User: A binder for the Actinomycetes carrier domain-containing protein faces a mostly helical site where leucine and isoleucine side chains lie among small polar residues, with acids and bases around them. How does it cover the greasy part while accommodating the charges?

The target sequence is: MTQQTVTTAVEYHAQVSQIVNEELELEDGELTDSGHFIDDYDSDSLSLITVVSRIEKELGVAIPKTELGELFNLRLLVDAVVQYAKERADG

The starting design, a 65-residue minibinder, is: SRSLSDEEFREALKEVRRRFEERHKDKLEEFKGAKGDSEAKLKIFNELVDEFLKMLDEILAEVLN

The two are predicted to dock like this:
Amino acid sequence: MTQQTVTTAVEYHAQVSQIVNEELELEDGELTDSGHFIDDYDSDSLSLITVVSRIEKELGVAIPKTELGELFNLRLLVDAVVQYAKERADG
Amino acid sequence: SRSLSDEEFREALKEVRRRFEERHKDKLEEFKGAKGDSEAKLKIFNELVDEFLKMLDEILAEVLN
Repeated sequence: MTQQTVTTAVEYHAQVSQIVNEELELEDGELTDSGHFIDDYDSDSLSLITVVSRIEKELGVAIPKTELGELFNLRLLVDAVVQYAKERADG
Repeated sequence: SRSLSDEEFREALKEVRRRFEERHKDKLEEFKGAKGDSEAKLKIFNELVDEFLKMLDEILAEVLN
């Protein structure tokens, strides 16, 4: 089956998690796939805005603005990054 | 085609964060104060992301020139 697809999603999960941990200043184990960035982490809005911006500029993945409002946990954010990374690769 | 180093990008991010906080302080506080109203929070967040990306693009253009 698609070993590359699984590896790509794992790599994006790691990269996105690192960005989120850094900008939201979360400790190890605090970030979960289902934790709501706004409701559960009481995060500074500028930090969340910076996360989305870093994903676009560092990973080269532009998530449509109409979808950004729905990506308030790690799982959803990573899924969107993986999806739109494939569309960027067509390039 | 323009080329941007990691250092230039991170400096641009620092500048955008500083300018953005100064310019949009009231809206950032409004976002923080809208807890319990998910729809209002999402709308403010989308507006702030749009403004942040615009400012980042402006500053990146300055760095690349």

Advisor: We can compare variants of this three-helix binder, judging each against the current lead, the best design up to that point. All structures and effects on binding described here come from calculation, and none from measurement.

User: The first trial pairs R10D in helix 1 with D57L in helix 3. Binder R10 sits near the like-charged target R54, while D57 forms a salt bridge with target K57. What happens?

Advisor: Predicted binding is reduced, so the starting design remains the current lead. The variant cannot be placed reliably on the target, leaving its contacts unknown. Losing the salt bridge may matter, but neither swap is tested alone.

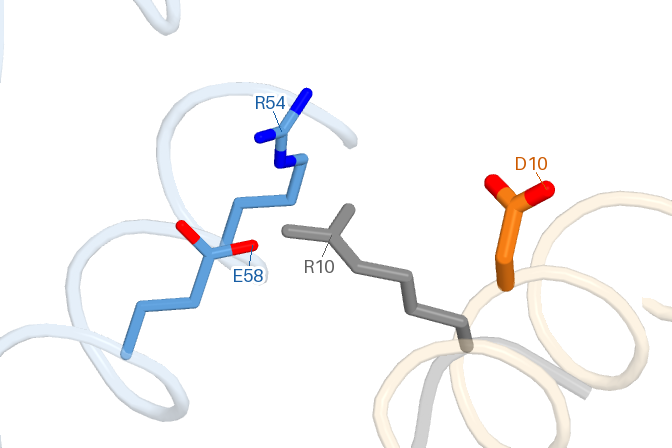
R10D is shown near target R54 and E58, with the old side chain gray, the new one orange and target residues blue. Only one of the repeated predictions is pictured each time, with dashes for its possible hydrogen bonds; some don't hold up in repeat predictions, and the text doesn't count them.

User: What about L53V with L56V? These helix 3 leucines rest against target S53 and K57, respectively.

Advisor: Predicted binding is essentially unchanged, and the pair is not kept. V53 meets target K65, while V56 has no lasting contact. Binder L4 and D6 engage target K57, but R17 loses its hydrogen bond to target T50 and D50 its salt bridge to target K65. The gains and losses may cancel.

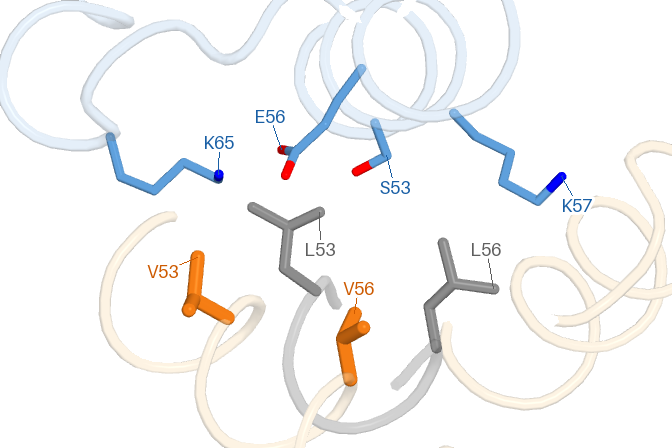
L53V and L56V appear with target S53, E56, K57 and K65.

User: And L53F alone, replacing that same leucine against target S53?

Advisor: Predicted binding is greatly improved, and this becomes the current lead. F53 lies against target I49 and K65. Binder L4 gains a backbone hydrogen bond and D6 a salt bridge, both to target K57, while R17 lets go of target E23 and T50, and K41 leaves target I38. The L4 and D6 contacts also arise in the previous trial without benefit, so the likelier cause is the broad ring covering the isoleucine and the lysine's hydrocarbon stem.

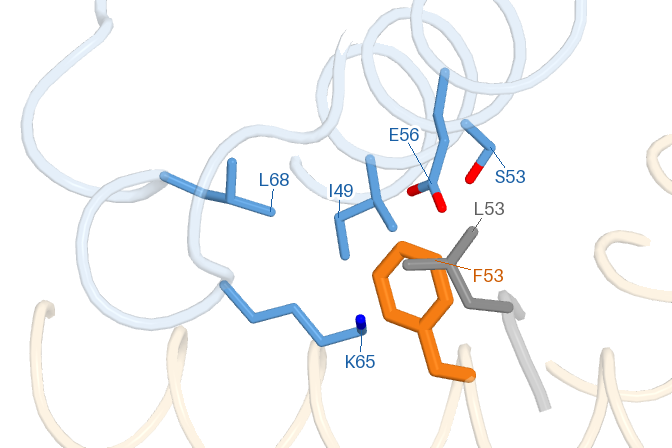
L53F is shown among target I49, S53, K65 and L68.

User: Next come G33A in helix 2 and K41R in helix 3. Neither old residue touches the target steadily in the current lead.

Advisor: The calculation favors the pair, and both swaps are carried forward. R41 forms a salt bridge with target D39, while A33 stays out of contact. Arginine's long, broad charged group may reach the acid more easily, and alanine may steady the helix, but their contributions cannot be separated.

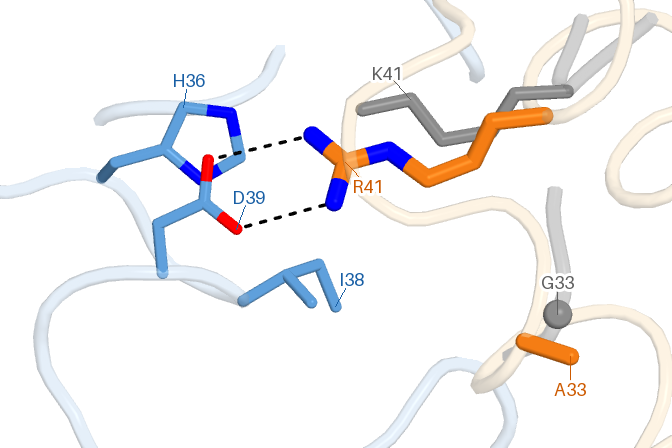
K41R and G33A are shown with target H36, I38 and D39.

User: Binder F45, in helix 3, nestles among target S45, L48, I49, L68 and G69. How does F45S fare?

Advisor: It reduces predicted binding, so phenylalanine stays. The serine keeps no stable contact with the target. A small polar side chain probably leaves bare the largely nonpolar patch that the ring covers.

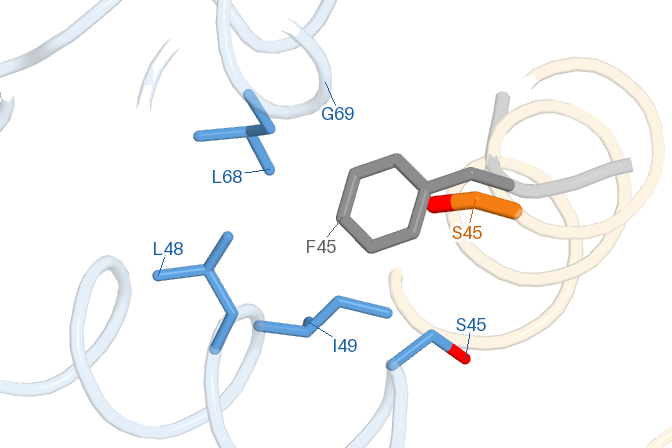
F45S appears beside target S45, L48, I49, L68 and G69.

User: In helix 1, binder L13 touches target T50, S53 and R54. What does L13V do?

Advisor: Predicted binding stays about level, and the current lead stands. Valine retains only target T50, while binder F53 picks up target S53. This position seems to tolerate a smaller aliphatic side chain, perhaps helped by that adjustment.

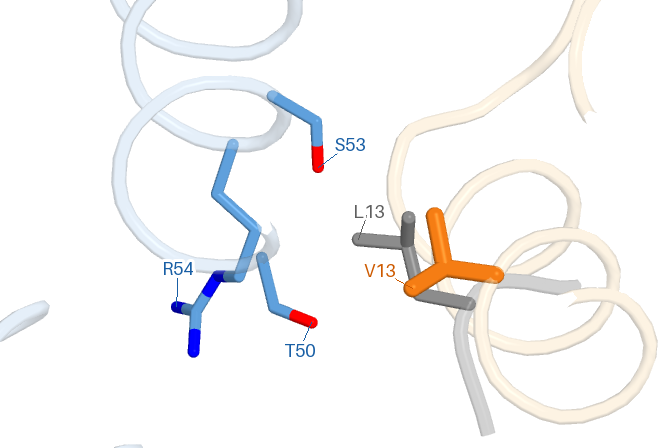
L13V is shown with target T50, S53 and R54.

User: Suppose L4F and F9M come together. L4, in a binder loop, has a backbone hydrogen bond to target K57, and F9 in helix 1 lies against target S53 and K57.

Advisor: The calculation strongly disfavors this pair. F4 loses steady contact, and M9 keeps only target K57. Binder D6, R10 and L28 also lose their packing against target E58, R54 and L46, respectively. The binder's N-terminal end may sit less snugly, though either swap could be responsible.

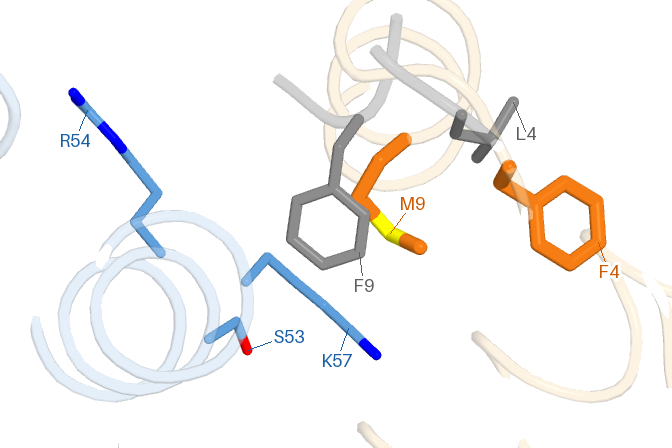
F9M and L4F appear with target S53, R54 and K57.

User: Binder L28 in helix 2 leans on target L46. What follows from L28Y?

Advisor: Predicted binding is reduced, and leucine is retained. The tyrosine still touches target L46 and adds packing and a hydrogen bond to target D44. Meanwhile, target T50 trades binder L13 for F52. The larger ring may shift the interface, and a hydrogen bond to an acid may not repay the cost of displacing its water.

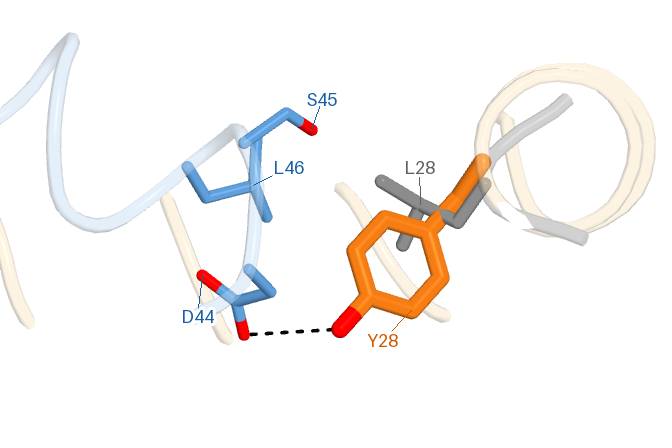
L28Y is shown beside target D44, S45 and L46.

User: Binder E21 in helix 1 touches target L46 and sits near another acid, target D44. What does reversing its charge with E21R do?

Advisor: Predicted binding is about the same, so the swap is not adopted. R21 keeps the contact with target L46 and forms a salt bridge with target D44, while binder R17 pairs with target E23. Water competes well for charged groups, which may be why these pairs bring no clear gain.

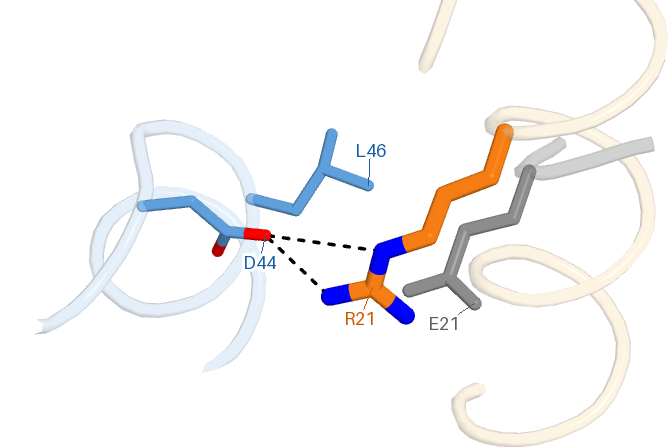
E21R appears with target D44 and L46.

User: Another trial combines L28Y with L48V. Binder L28 contacts target L46, while binder L48 in helix 3 only grazes target S45 and I49.

Advisor: This combination is disfavored by the calculation. Y28 packs against and hydrogen-bonds to target D44 but leaves target L46, and V48 merely brushes target S45, L46 and I49. Since L28Y is also disfavored alone, the tyrosine plausibly explains the loss, with no rescue from valine.

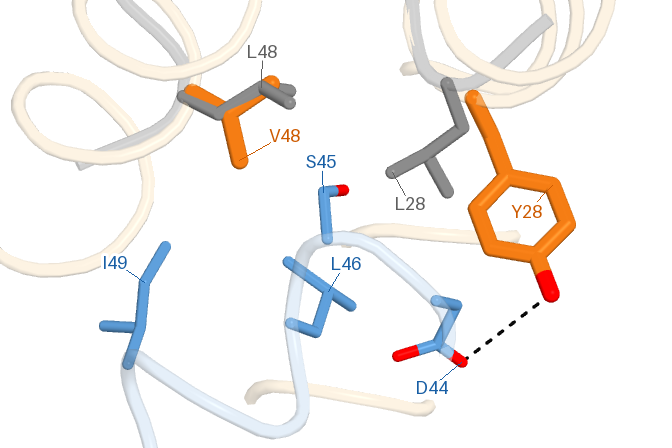
L28Y and L48V are shown with target D44, S45, L46 and I49.

User: How about E21R with F53Y? Binder E21 lies by target D44 and L46, and F53 covers target I49 and K65.

Advisor: There is no clear change in predicted binding, and neither swap is kept. Y53 preserves the ring's contacts and adds a hydrogen bond to target S53. R21 again pairs with target D44, while binder R17 gains target E23 and leaves target L46. The aromatic ring seems to matter more than the added hydroxyl.

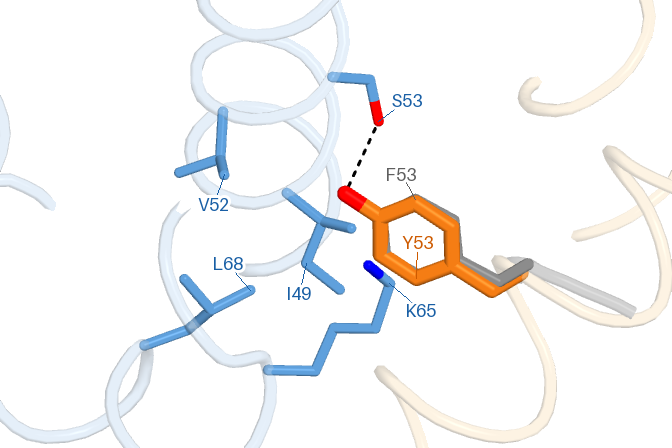
F53Y appears among target I49, V52, S53, K65 and L68.

User: Take L13S with R41M. Binder L13 rests on target T50, S53 and R54, and R41 has its salt bridge to target D39.

Advisor: Predicted binding is sharply reduced. S13 only skims target T50 and S53, and M41 touches target I38 in place of the salt bridge. New contacts from binder F9 and F53 do not make up the difference. Lost nonpolar bulk and lost charge pairing may both contribute, in unknown shares.

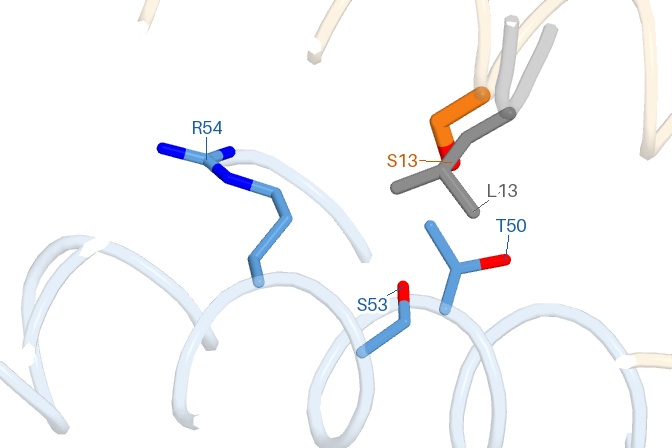
L13S is shown near target T50, S53 and R54.

User: What of K32E in helix 2 and A40L in helix 3, where neither binder residue has a steady partner on the target?

Advisor: They leave predicted binding effectively unchanged and are set aside. The new side chains also stay clear of the target, which probably explains why a charge reversal and extra bulk matter so little.

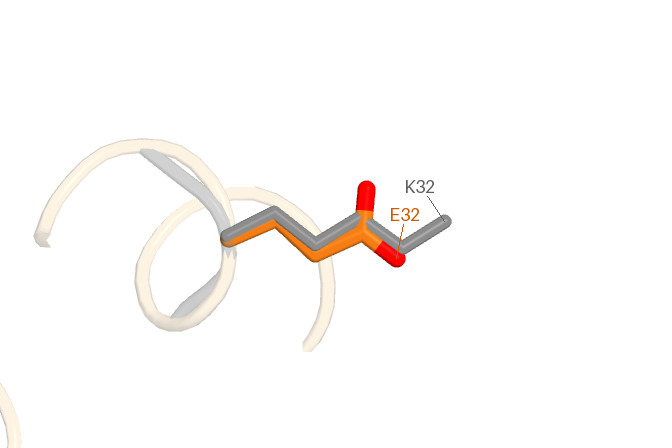
K32E is shown with no target residue close enough to draw.

User: Now consider K35R with F45Y. Binder K35, in a loop, lightly touches target D39, and F45 occupies the patch formed by target S45, L48, I49, L68 and G69.

Advisor: The calculation disfavors the pair. R35 has no persistent contact, while Y45 touches the same residues as phenylalanine, so the contacts offer little explanation. Burying a hydroxyl in a largely nonpolar patch could be costly, but K35R cannot be ruled out.

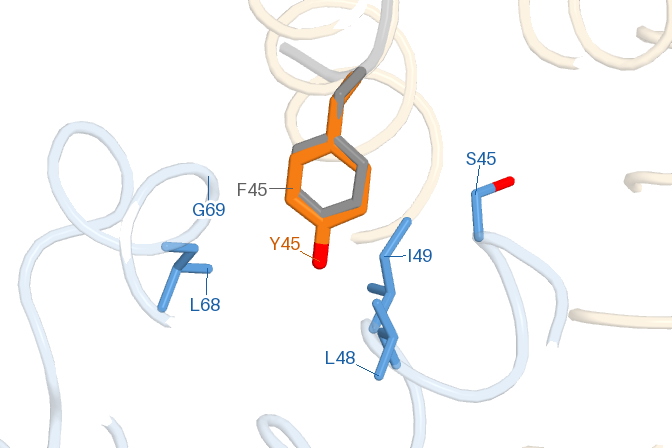
F45Y appears with target S45, L48, I49, L68 and G69.

User: And E29R with R41A? Binder E29 in helix 2 has no steady target contact, whereas R41 pairs with target D39.

Advisor: Predicted binding is reduced, so the current lead holds. Neither new residue engages the target. The missing salt bridge is the likelier cause, consistent with the trial containing R41M, although each change at binder position 41 comes with a second swap.

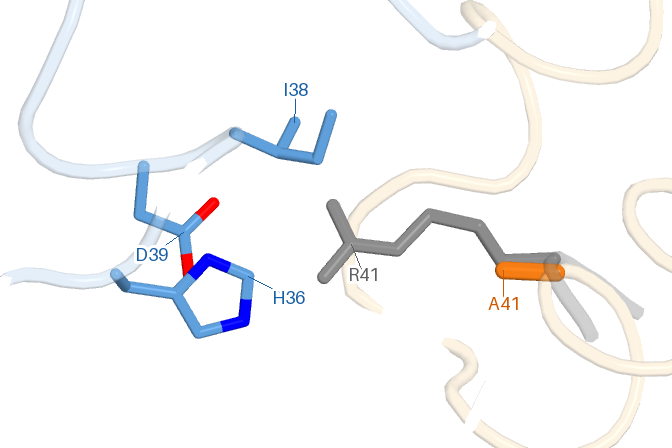
R41A is shown beside target H36, I38 and D39.

User: What happens with F20L and F45D? Binder F20 in helix 1 touches target L46, and F45 sits in its patch around target L48, I49 and L68.

Advisor: A large reduction in predicted binding follows. L20 still reaches target L46, but D45 makes only glancing contact with target S45, and binder F52 loses target L46. A charged group probably suits this patch poorly, in keeping with the F45S result, though F20L may add to the loss.

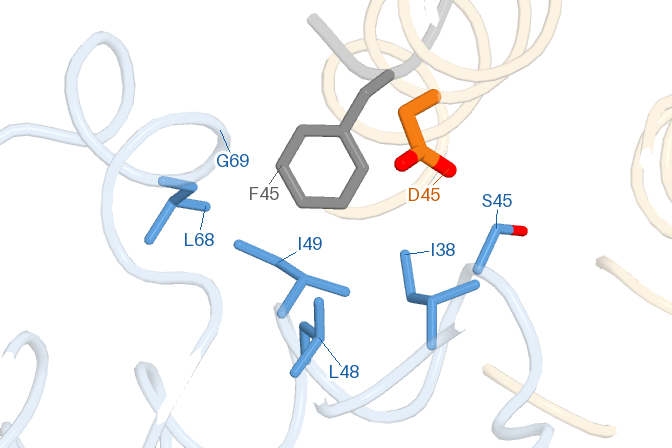
F45D appears with target I38, S45, L48, I49, L68 and G69.

User: Next is K25P with L48I. Binder K25 in helix 2 makes no regular contact, and binder L48 just brushes target S45 and I49.

Advisor: Predicted binding is improved, and both swaps join the current lead. I48 settles against target S45, P25 stays off the target, and binder L13 loses target R54. Isoleucine's branching may fit more closely, while proline may stiffen the backbone near the start of helix 2. Neither can take the credit alone.

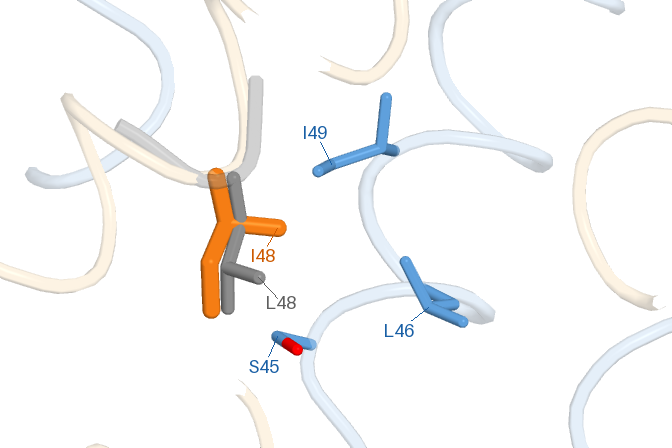
L48I is shown with target S45, L46 and I49.

User: Binder R10 lies against the like-charged target R54 and forms a salt bridge with target E58. What does R10E do?

Advisor: Predicted binding is roughly unchanged, so arginine stays. E10 still touches target R54 and now forms a salt bridge with it, but sits near the acidic target E58. With opposite charges side by side on the target, either choice seems to bring both attraction and repulsion.

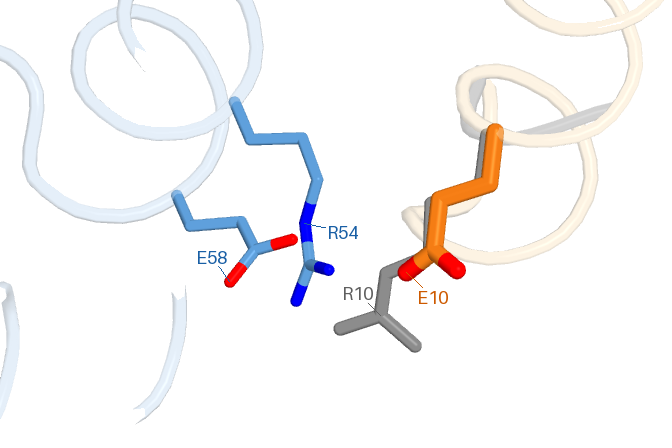
R10E appears beside target R54 and E58.

User: Binder L13 now contacts target T50 and S53. How does L13Y fare?

Advisor: It is strongly disfavored by the calculation. Y13 keeps both contacts and hydrogen-bonds to target S53, while binder F9 gains target R54 and R41 gains target H36. However, binder L4 loses its backbone hydrogen bond to target K57, and D6 moves off target E58. The bulky ring may displace the binder's N-terminal end, costing more than the new contacts return.

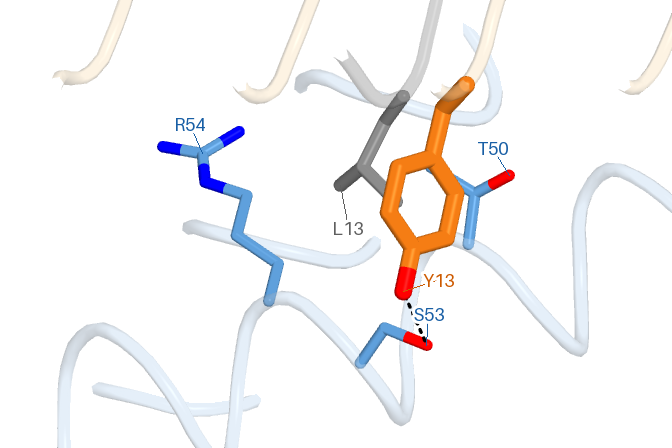
L13Y is shown with target T50, S53 and R54.

User: Which design ranks highest overall?

Advisor: The one carrying K25P, G33A, K41R, L48I and L53F, whose predicted binding is greatly improved over the start and whose interface is modelled with confidence.

Its sequence is: SRSLSDEEFREALKEVRRRFEERHPDKLEEFKAAKGDSEARLKIFNEIVDEFFKMLDEILAEVLN

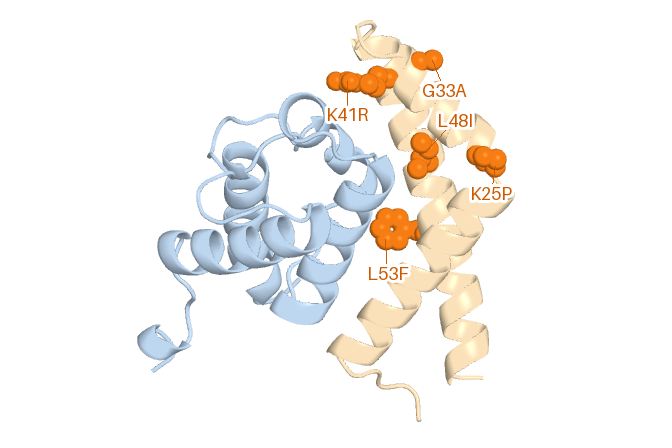
The whole final complex shows the target in pale blue, the binder in pale orange and side chains that differ from the start as orange spheres.

User: So what does this target want from a binder?

Advisor: The predictions favor broad nonpolar cover around target L46, I49 and L68, much of it from helix 3. The clearest cases are binder F45 and an aromatic ring at position 53, where tyrosine also appears acceptable. Binder F20, F31, V49 and F52 add to this surface but are not tested individually. Aliphatic side chains suit the flanks: leucine or valine at binder position 13, and leucine at 28.

With less certainty, because the evidence comes from paired swaps, the predictions favor binder R41 opposite target D39, I48 together with P25, and keeping L4 and F9 beside target K57.

They disfavor small polar or charged residues at binder position 45, and tyrosine at 13 or 28 despite the added hydrogen bonds. Charge reversals at binder positions 10 and 21 create salt bridges without a clear predicted gain. On this surface, the calculation generally favors well-fitted nonpolar side chains over extra polar contacts.